# Nanobody variants against a Sphingomonadales UV DNA damage repair endonuclease

The binder covers a patch of strands, an adjoining loop and a helical flank on its target, a UV DNA damage repair endonuclease from Sphingomonadales. The sequence shown may be one domain of that protein.

Target sequence: MNTTIRAEAADAASFWNDHAVVLRREAADGVFHGFDSLHAGTFADMVRMVARMPEDERATLVIEKSGDRQYSPAEILSLARRIDFPA

Starting nanobody (VHH, 126 residues): EVQLVESGGGLVQPGGSLRLSCAASGFTIDENDVIHWVRRAPGKGEELVARLLLFSGGTYYADSVKGRFTISADISKNTAYLQMNSLRVEDTAVYYCARNRLSPGPGPLGEIIYHWGQGTLVTVSS

In silico complex, binder last:
């Protein structure tokens, strides 16, 4: 059994199945907008959700992946086009 | 009835510290909650000071308070907190605790229902 193959498979599953939250992007001046569209689920589900939105709606959002970072709309679109993205 | 009650505000000198509390009743804070601290200074609109995602422990801080303020929650006490250190005159405001819930799974963007406390006044003055 190849341990490297098992580690890569677990890492890939972990990456797309990690917890993530869809957040409204905060304005630079810190103004509270009063409406945050907050959804939680796997990173794959959140990427798929946001990537399917109209551009003007998507532009207001980021995805925060637990224990990682926030991903911009452009990054989300790139992630959705990756060959390893779970369709 | 869902209620949030802020406490811990008061008068403090620049450089001082205060700890605000947000006691929840009518619901139990859990991993689907998002807790916010929002402030309103005289003559200004509302500013999001800090946000806590209970699901991940993820936090957001306004640039104006980064490194000085810390948001937290103690689920066993059903209470959220804002630790405010190195206070400045410009931190003078009424501070509100606000709560909403995450929507599980994918779904349409929609209006979010917030529950708000009544606020607690923080005055930073010499």
């Amino acid at each position: 059994m190849n341990t490297t193959i098992r580690a890569e498979a677990a890492d890939a599953a972990s990456f797309w199945n990690d917890h993530a939250v869809v957040l409204r992007r905060e304005a630079a001046d810190g103004v509270f907008h009063g409406f945050d569209s907050l959804h939680a689920g796997t990173f794959a589900d959140m990427v798929r959700m946001v990537a399917r939105m109209p551009e003007d709606e998507r532009a207001t959002l980021v995805i925060e992946k637990s224990g990682d970072r926030q991903y911009s709309p452009a990054e989300i679109l790139s992630l959705a086009r990756r060959i390893d993205f779970p369709a | 009835e869902v209620q949030l009650v802020e406490s811990g505000g008061g008068l403090v000198q620049p450089g001082g510290s205060l700890r605000l509390s947000c006691a929840a009743s009518g619901f139990t804070i859990d991993e689907n909650d998002v807790i916010h601290w929002v402030r309103r200074a005289p003559g200004k609109g509302e500013e999001l000071v800090a946000r806590l995602l209970l699901f991940s422990g993820g936090t957001y801080y306004a640039d104006s308070v980064k490194g000085r303020f810390t948001i937290s929650a103690d689920i066993s006490k059903n209470t959220a907190y804002l630790q405010m250190n190195s206070l400045r005159v410009e931190d003078t405001a009424v501070y509100y605790c606000a709560r909403n819930r995450l929507s599980p799974g994918p779904g349409p963007l929609g209006e979010i229902i917030y529950h708000w406390g009544q606020g607690t006044l923080v005055t930073v003055s010499s």

Numbering runs sequentially along each chain and follows no antibody scheme. At the start, CDR3 lies along the target's L38–A40 strand, CDR2 covers target H19, V21 and L23, and the framework meets target F32. None of these binders has been made or tested, so all structures and outcomes are computed. Each trial mutates the baseline, the best design up to that point.

Trial 1. As a variant of the baseline, G107→I is predicted to be a weaker binder of the target. This CDR3 glycine only grazes target H39 and M49, and with isoleucine the binder has no reliably modelled position. The loop may need glycine's small size or backbone freedom here. The starting design remains the baseline.

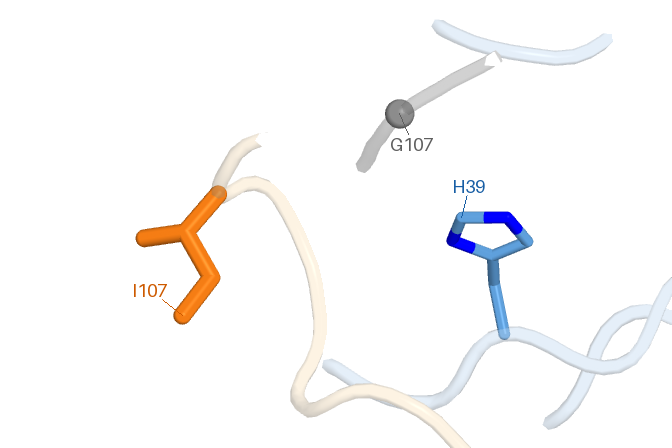
G107→I is overlaid on the earlier pose near target H39, with the old side chain gray, the new one orange and the target blue. Throughout, dashed lines are the polar contacts of just the one model drawn; the text follows the consensus of the predictions, so the two can differ.

Trial 2. According to the prediction, L53→D/G110→A makes the binder far worse at holding the target. L53 in CDR2 rests against target V21 and L23, while G110 in CDR3 brushes target S37. The variant's placement is uncertain. A charge beside two hydrophobic side chains is a plausible cost, though neither mutation is isolated. Both are dropped.

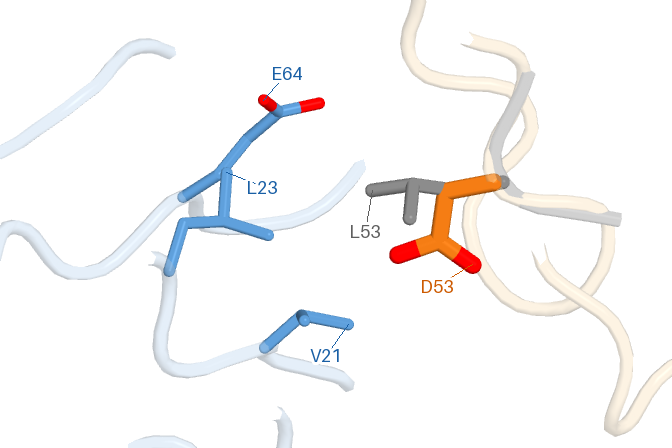
L53→D is overlaid on the earlier pose beside target V21, L23 and E64.

Trial 3. The L53→I/G58→S/S103→K variant's engagement with the target likely intensifies greatly. In CDR2, S58 turns a glancing contact with target E64 into a hydrogen bond, while I53 meets target V21 and L23 more lightly than leucine does. In CDR3, K103 keeps serine's backbone bonds to target L38 and A40. Binder contacts around target F32 also rearrange. The new hydrogen bond may contribute, but credit belongs to the set, which becomes the baseline.

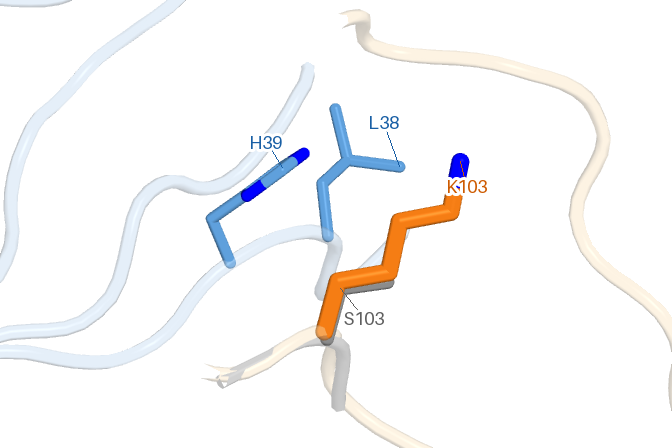
S103→K is shown with target L38 and H39.

Trial 4. By the model's reckoning, the G105→R/G107→R/Y114→I variant is a far weaker binder than the baseline. In the baseline's CDR3, G105 bonds through its backbone to target H39 and A40, G107 lies near target M49, and Y114 contacts target F32 and hydrogen-bonds to target D36. No dependable complex emerges for the variant, perhaps because two arginines crowd a close-fitting loop. The baseline stands.

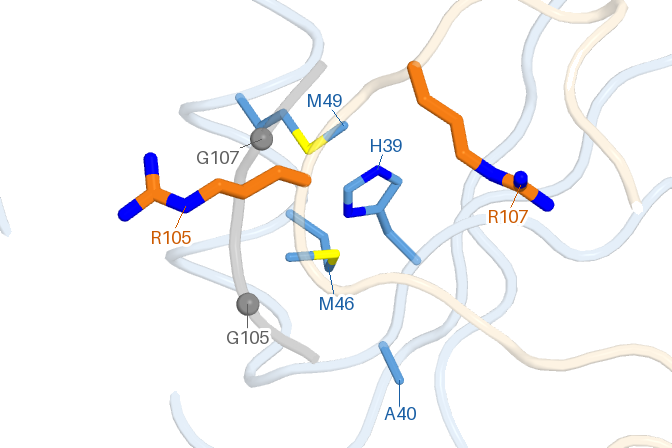
G105→R/G107→R is overlaid on the earlier pose with target H39, A40, M46 and M49.

Trial 5. L102→H/G107→Y may render the binder far less potent than the baseline in predicted binding. L102 in CDR3 nestles against target V21 and S37–A40, a site that may suit a polar ring poorly. Tyrosine also replaces the glycine that appears sensitive in trial 1. The new contacts cannot be assigned reliably, and neither mutation is kept.

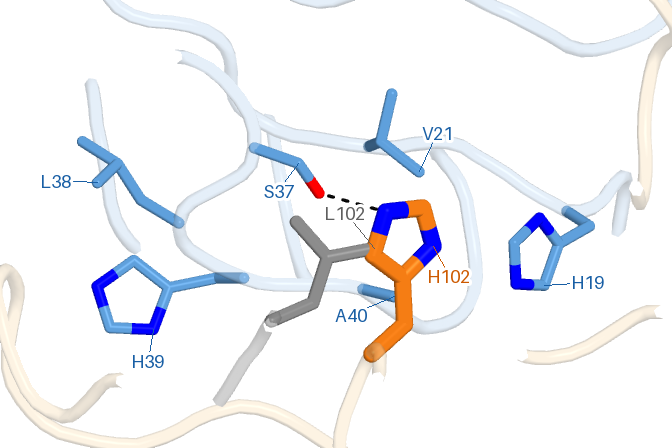
L102→H is shown with target H19, V21 and S37–A40.

Trial 6. The N32→Y/K103→P variant is expected to bind the target far less avidly than the baseline. N32 in CDR1 just reaches target A40, and the K103 backbone pairs with target L38 and A40. Proline lacks an amide hydrogen and restricts the backbone, so it could disrupt that pairing, although the variant's structure is too uncertain to confirm this. The pair is set aside.

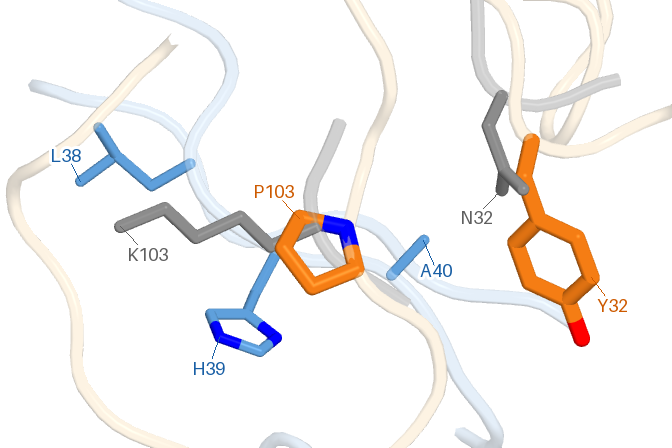
N32→Y/K103→P is shown with target L38, H39 and A40.

Trial 7. The L102→Q/P104→L variant's predicted engagement with the target fades sharply. Glutamine brings a polar amide into leucine's site by target V21 and L38. P104 has little contact beyond skimming target A40, but its rigidity may shape CDR3. Either loss could matter, and no trustworthy placement is available to separate them. The baseline is unchanged.

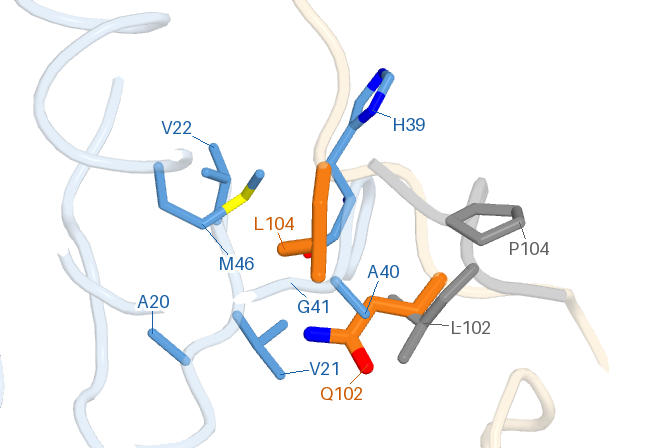
L102→Q/P104→L is overlaid on the earlier pose with target A20–V22, H39–G41 and M46.

Trial 8. By the model's reckoning, the N32→Y variant is a stronger binder than the baseline. Tyrosine lies against target A40, which asparagine scarcely reaches, so the ring probably covers more nonpolar surface. Elsewhere, binder V38 regains contact with target F32, and binder R51 bonds to the backbone of target F35. Y32 is carried forward, and its result points to proline as the likely problem in trial 6.

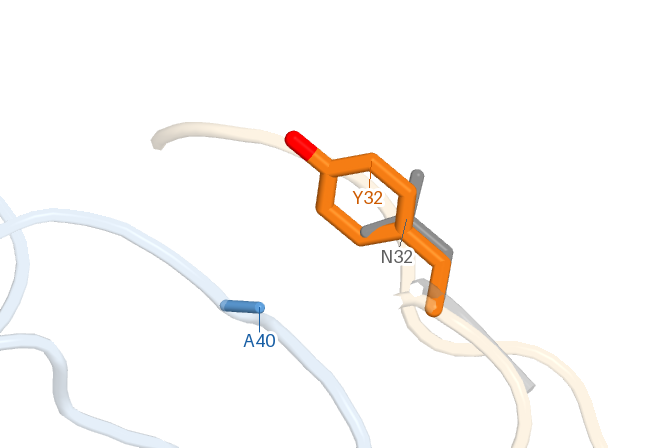
N32→Y is shown beside target A40.

Trial 9. As a variant of the baseline, S58→T/K103→S/G105→N is predicted to be a much weaker binder. T58 keeps the hydrogen bond to target E64, and S103 and N105 preserve the backbone pairing with the target strand. Binder R51 loses its bond to target F35, but the contacts hardly explain so large a drop. Backbone strain from replacing glycine is one possibility. The set is dropped.

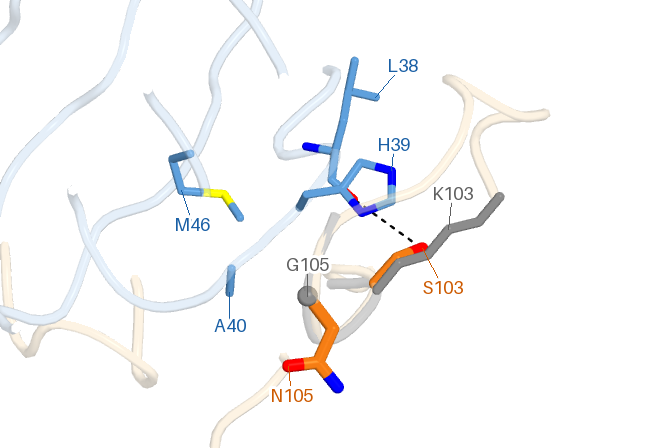
K103→S/G105→N is shown with target L38, H39, A40 and M46.

Trial 10. According to the prediction, N100→R/I112→T makes the binder far worse at holding the target. In CDR3, position 100 trades a hydrogen bond to the backbone of target S37 for a salt bridge with target D36. T112 gives up isoleucine's close contact with target D36 and L38. Binder R51, L102 and Y114 also lose contacts, and the new charge pair apparently does not compensate. Neither mutation advances.

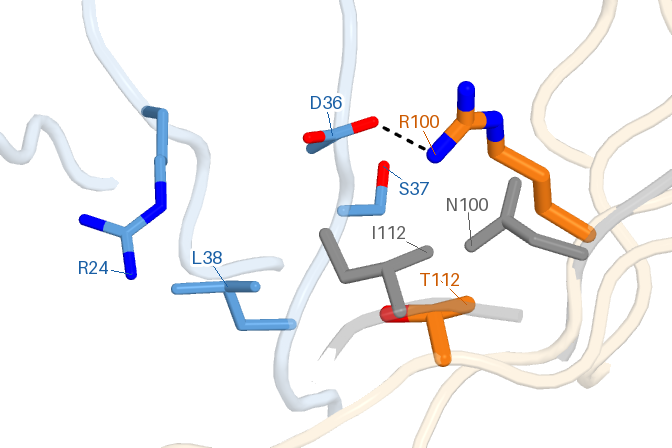
N100→R/I112→T is shown with target R24, D36, S37 and L38.

Trial 11. The F55→P variant's modelled engagement with the target fades greatly. F55 in CDR2 spreads across target H19, A20, V21, A40 and G41, and its backbone bonds to target H19. Proline touches only target H19, without that bond, and neighbouring binder S56 loses its bond to target S66. New contacts at target F35 seem not to replace the ring's coverage. F55 stays.

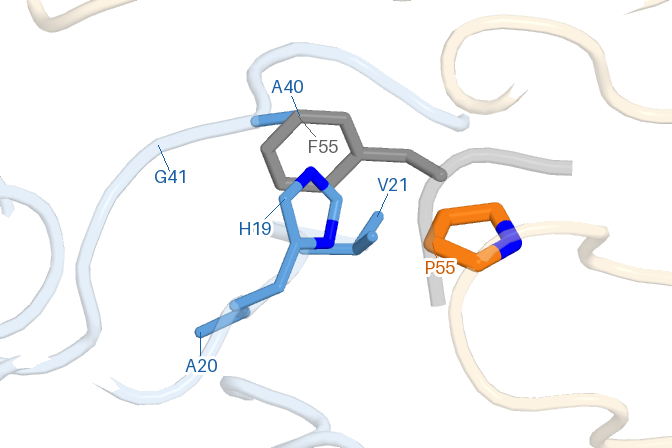
F55→P is shown with target H19–V21, A40 and G41.

Trial 12. By the model's reckoning, the F55→K variant is a far weaker binder than the baseline. Lysine also retains contact only with target H19. Binder Y32 leaves target A40 and binder S56 loses its bond to target S66, while contacts form at target F32 and F35. Similar losses from two such different replacements suggest that this patch favors a broad hydrophobic face. The baseline holds.

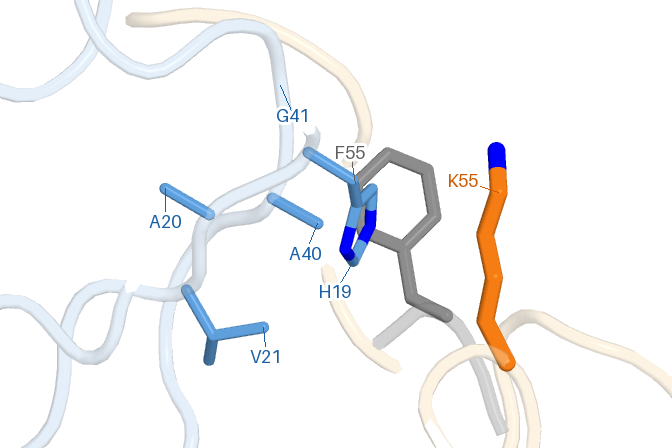
F55→K is shown with target H19–V21, A40 and G41.

Trial 13. L109→F/I112→T may render the binder less potent than the baseline in predicted binding. In CDR3, F109 keeps leucine's contacts with target L38, M53 and L61, loses target E57, and adds target H39 and M49. T112 again makes only light contact, and binder Y114 loses its bond to target D36. The ring's wider reach brings no net benefit in this pair, which is not kept.

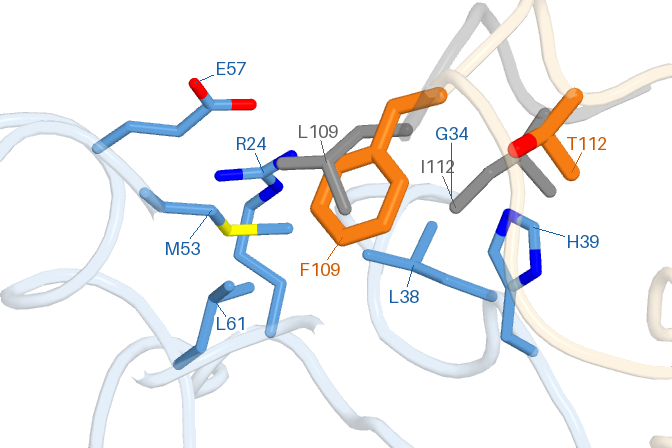
L109→F/I112→T is shown with target residues including L38, H39, M53, E57 and L61.

Trial 14. The G110→T variant is expected to bind the target about as well as the baseline. Glycine brushes target R24, and threonine has no persistent partner, suggesting a peripheral position. The bond from binder R51 to target F35 disappears without evident cost, so it probably matters little. G110 is retained.

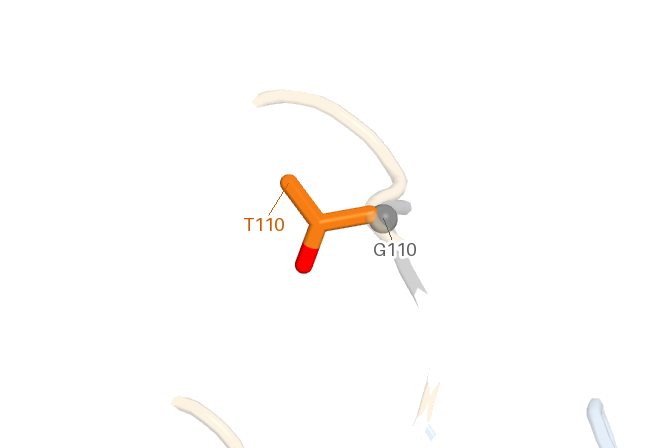
G110→T is shown with no target residue close enough to draw.

Trial 15. As a variant of the baseline, F55→L/N100→D/G107→S is predicted to be a far weaker binder. It removes the ring over target H19–V21, puts a charge in place of the amide at target S37, and replaces the glycine near target H39. Any of these could hurt, and the binder cannot be placed with confidence. All three are dropped.

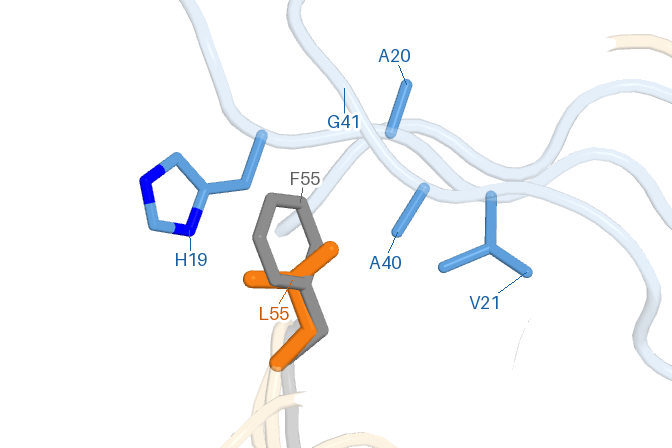
F55→L is overlaid on the earlier pose with target H19–V21, A40 and G41.

Trial 16. According to the prediction, K103→I makes the binder no better or worse at holding the target. Both residues touch target H39 and form backbone bonds with target L38 and A40. This position appears to work mainly through its backbone, with no need for lysine's charge. K103 stays in the baseline.

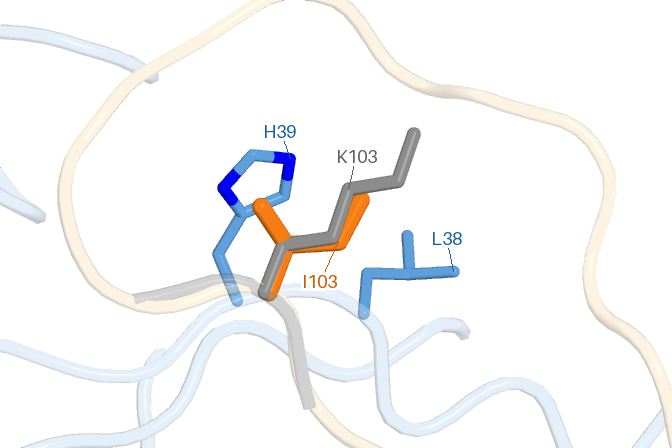
K103→I is shown with target L38 and H39.

Trial 17. The L102→R/Y114→F variant's predicted engagement with the target fades steeply. Arginine brings charge and length to leucine's site by target V21 and L38, while phenylalanine lacks the hydroxyl that bonds to target D36. No reliable complex results. Every polar replacement of L102 accompanies a large drop, suggesting a hydrophobic preference, though none is tried alone. The baseline is kept.

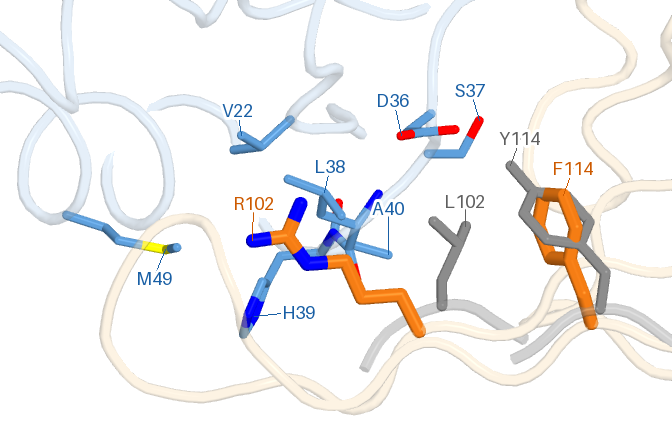
L102→R/Y114→F is overlaid on the earlier pose with target V22, D36–A40 and M49.

Trial 18. By the model's reckoning, the S56→I/I112→T variant is a stronger binder than the baseline. In CDR2, S56 contacts only target S66, whereas I56 keeps that backbone bond and extends over target H19, A20, V21 and E64. T112 loosens contact with target D36 and L38, and binder Y114 loses its bond to target D36 but settles against target F35. Added hydrophobic coverage plausibly outweighs the losses, although neither mutation is isolated. Both are carried forward.

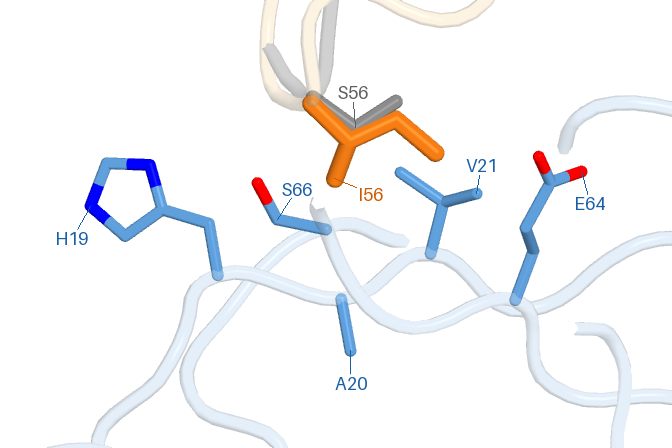
S56→I is shown with target H19–V21, E64 and S66.

The best design overall is the trial 18 variant, which carries N32→Y/L53→I/S56→I/G58→S/S103→K/I112→T. It is predicted to bind far better than the start, and its interface is modelled with confidence.

Final sequence: EVQLVESGGGLVQPGGSLRLSCAASGFTIDEYDVIHWVRRAPGKGEELVARLILFIGSTYYADSVKGRFTISADISKNTAYLQMNSLRVEDTAVYYCARNRLKPGPGPLGETIYHWGQGTLVTVSS

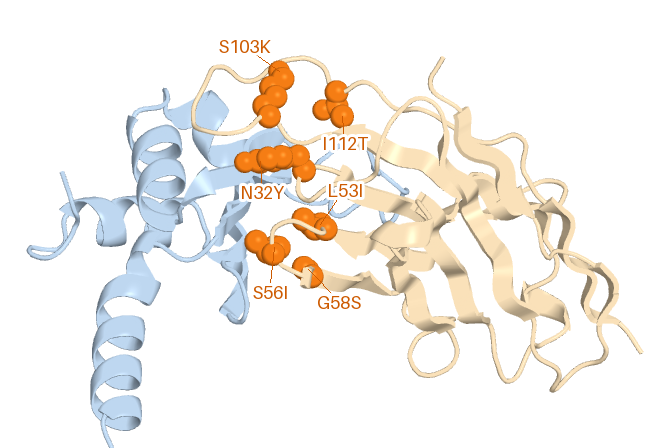
The whole final complex shows the target in pale blue and the binder in pale orange, with side chains that differ from the start as orange spheres.

The predictions favor a binder whose CDR3 backbone pairs with target L38–A40 through positions 103 and 105, with hydrophobic side chains alongside. The clearest side-chain preferences are aromatic: binder F55 over target H19–V21, and binder Y32 against target A40. Grouped mutations give less direct support to hydrophobic binder residues at 53, 56 and 102, a small hydroxyl at 58 facing target E64, and a neutral amide at 100 facing target S37. Binder L109 covers the target's helical flank, while binder R51 forms a salt bridge with target D36 and the framework covers target F32 and F35, though no trial isolates their value.

Binder position 103 accepts lysine or isoleucine, and 110 accepts glycine or threonine. The predictions disfavor proline or lysine at 55, proline at 103 and bulk at 107. Less certainly, they also favor keeping glycine at 105 and avoiding charge at 53 and 100 or polar side chains at 102.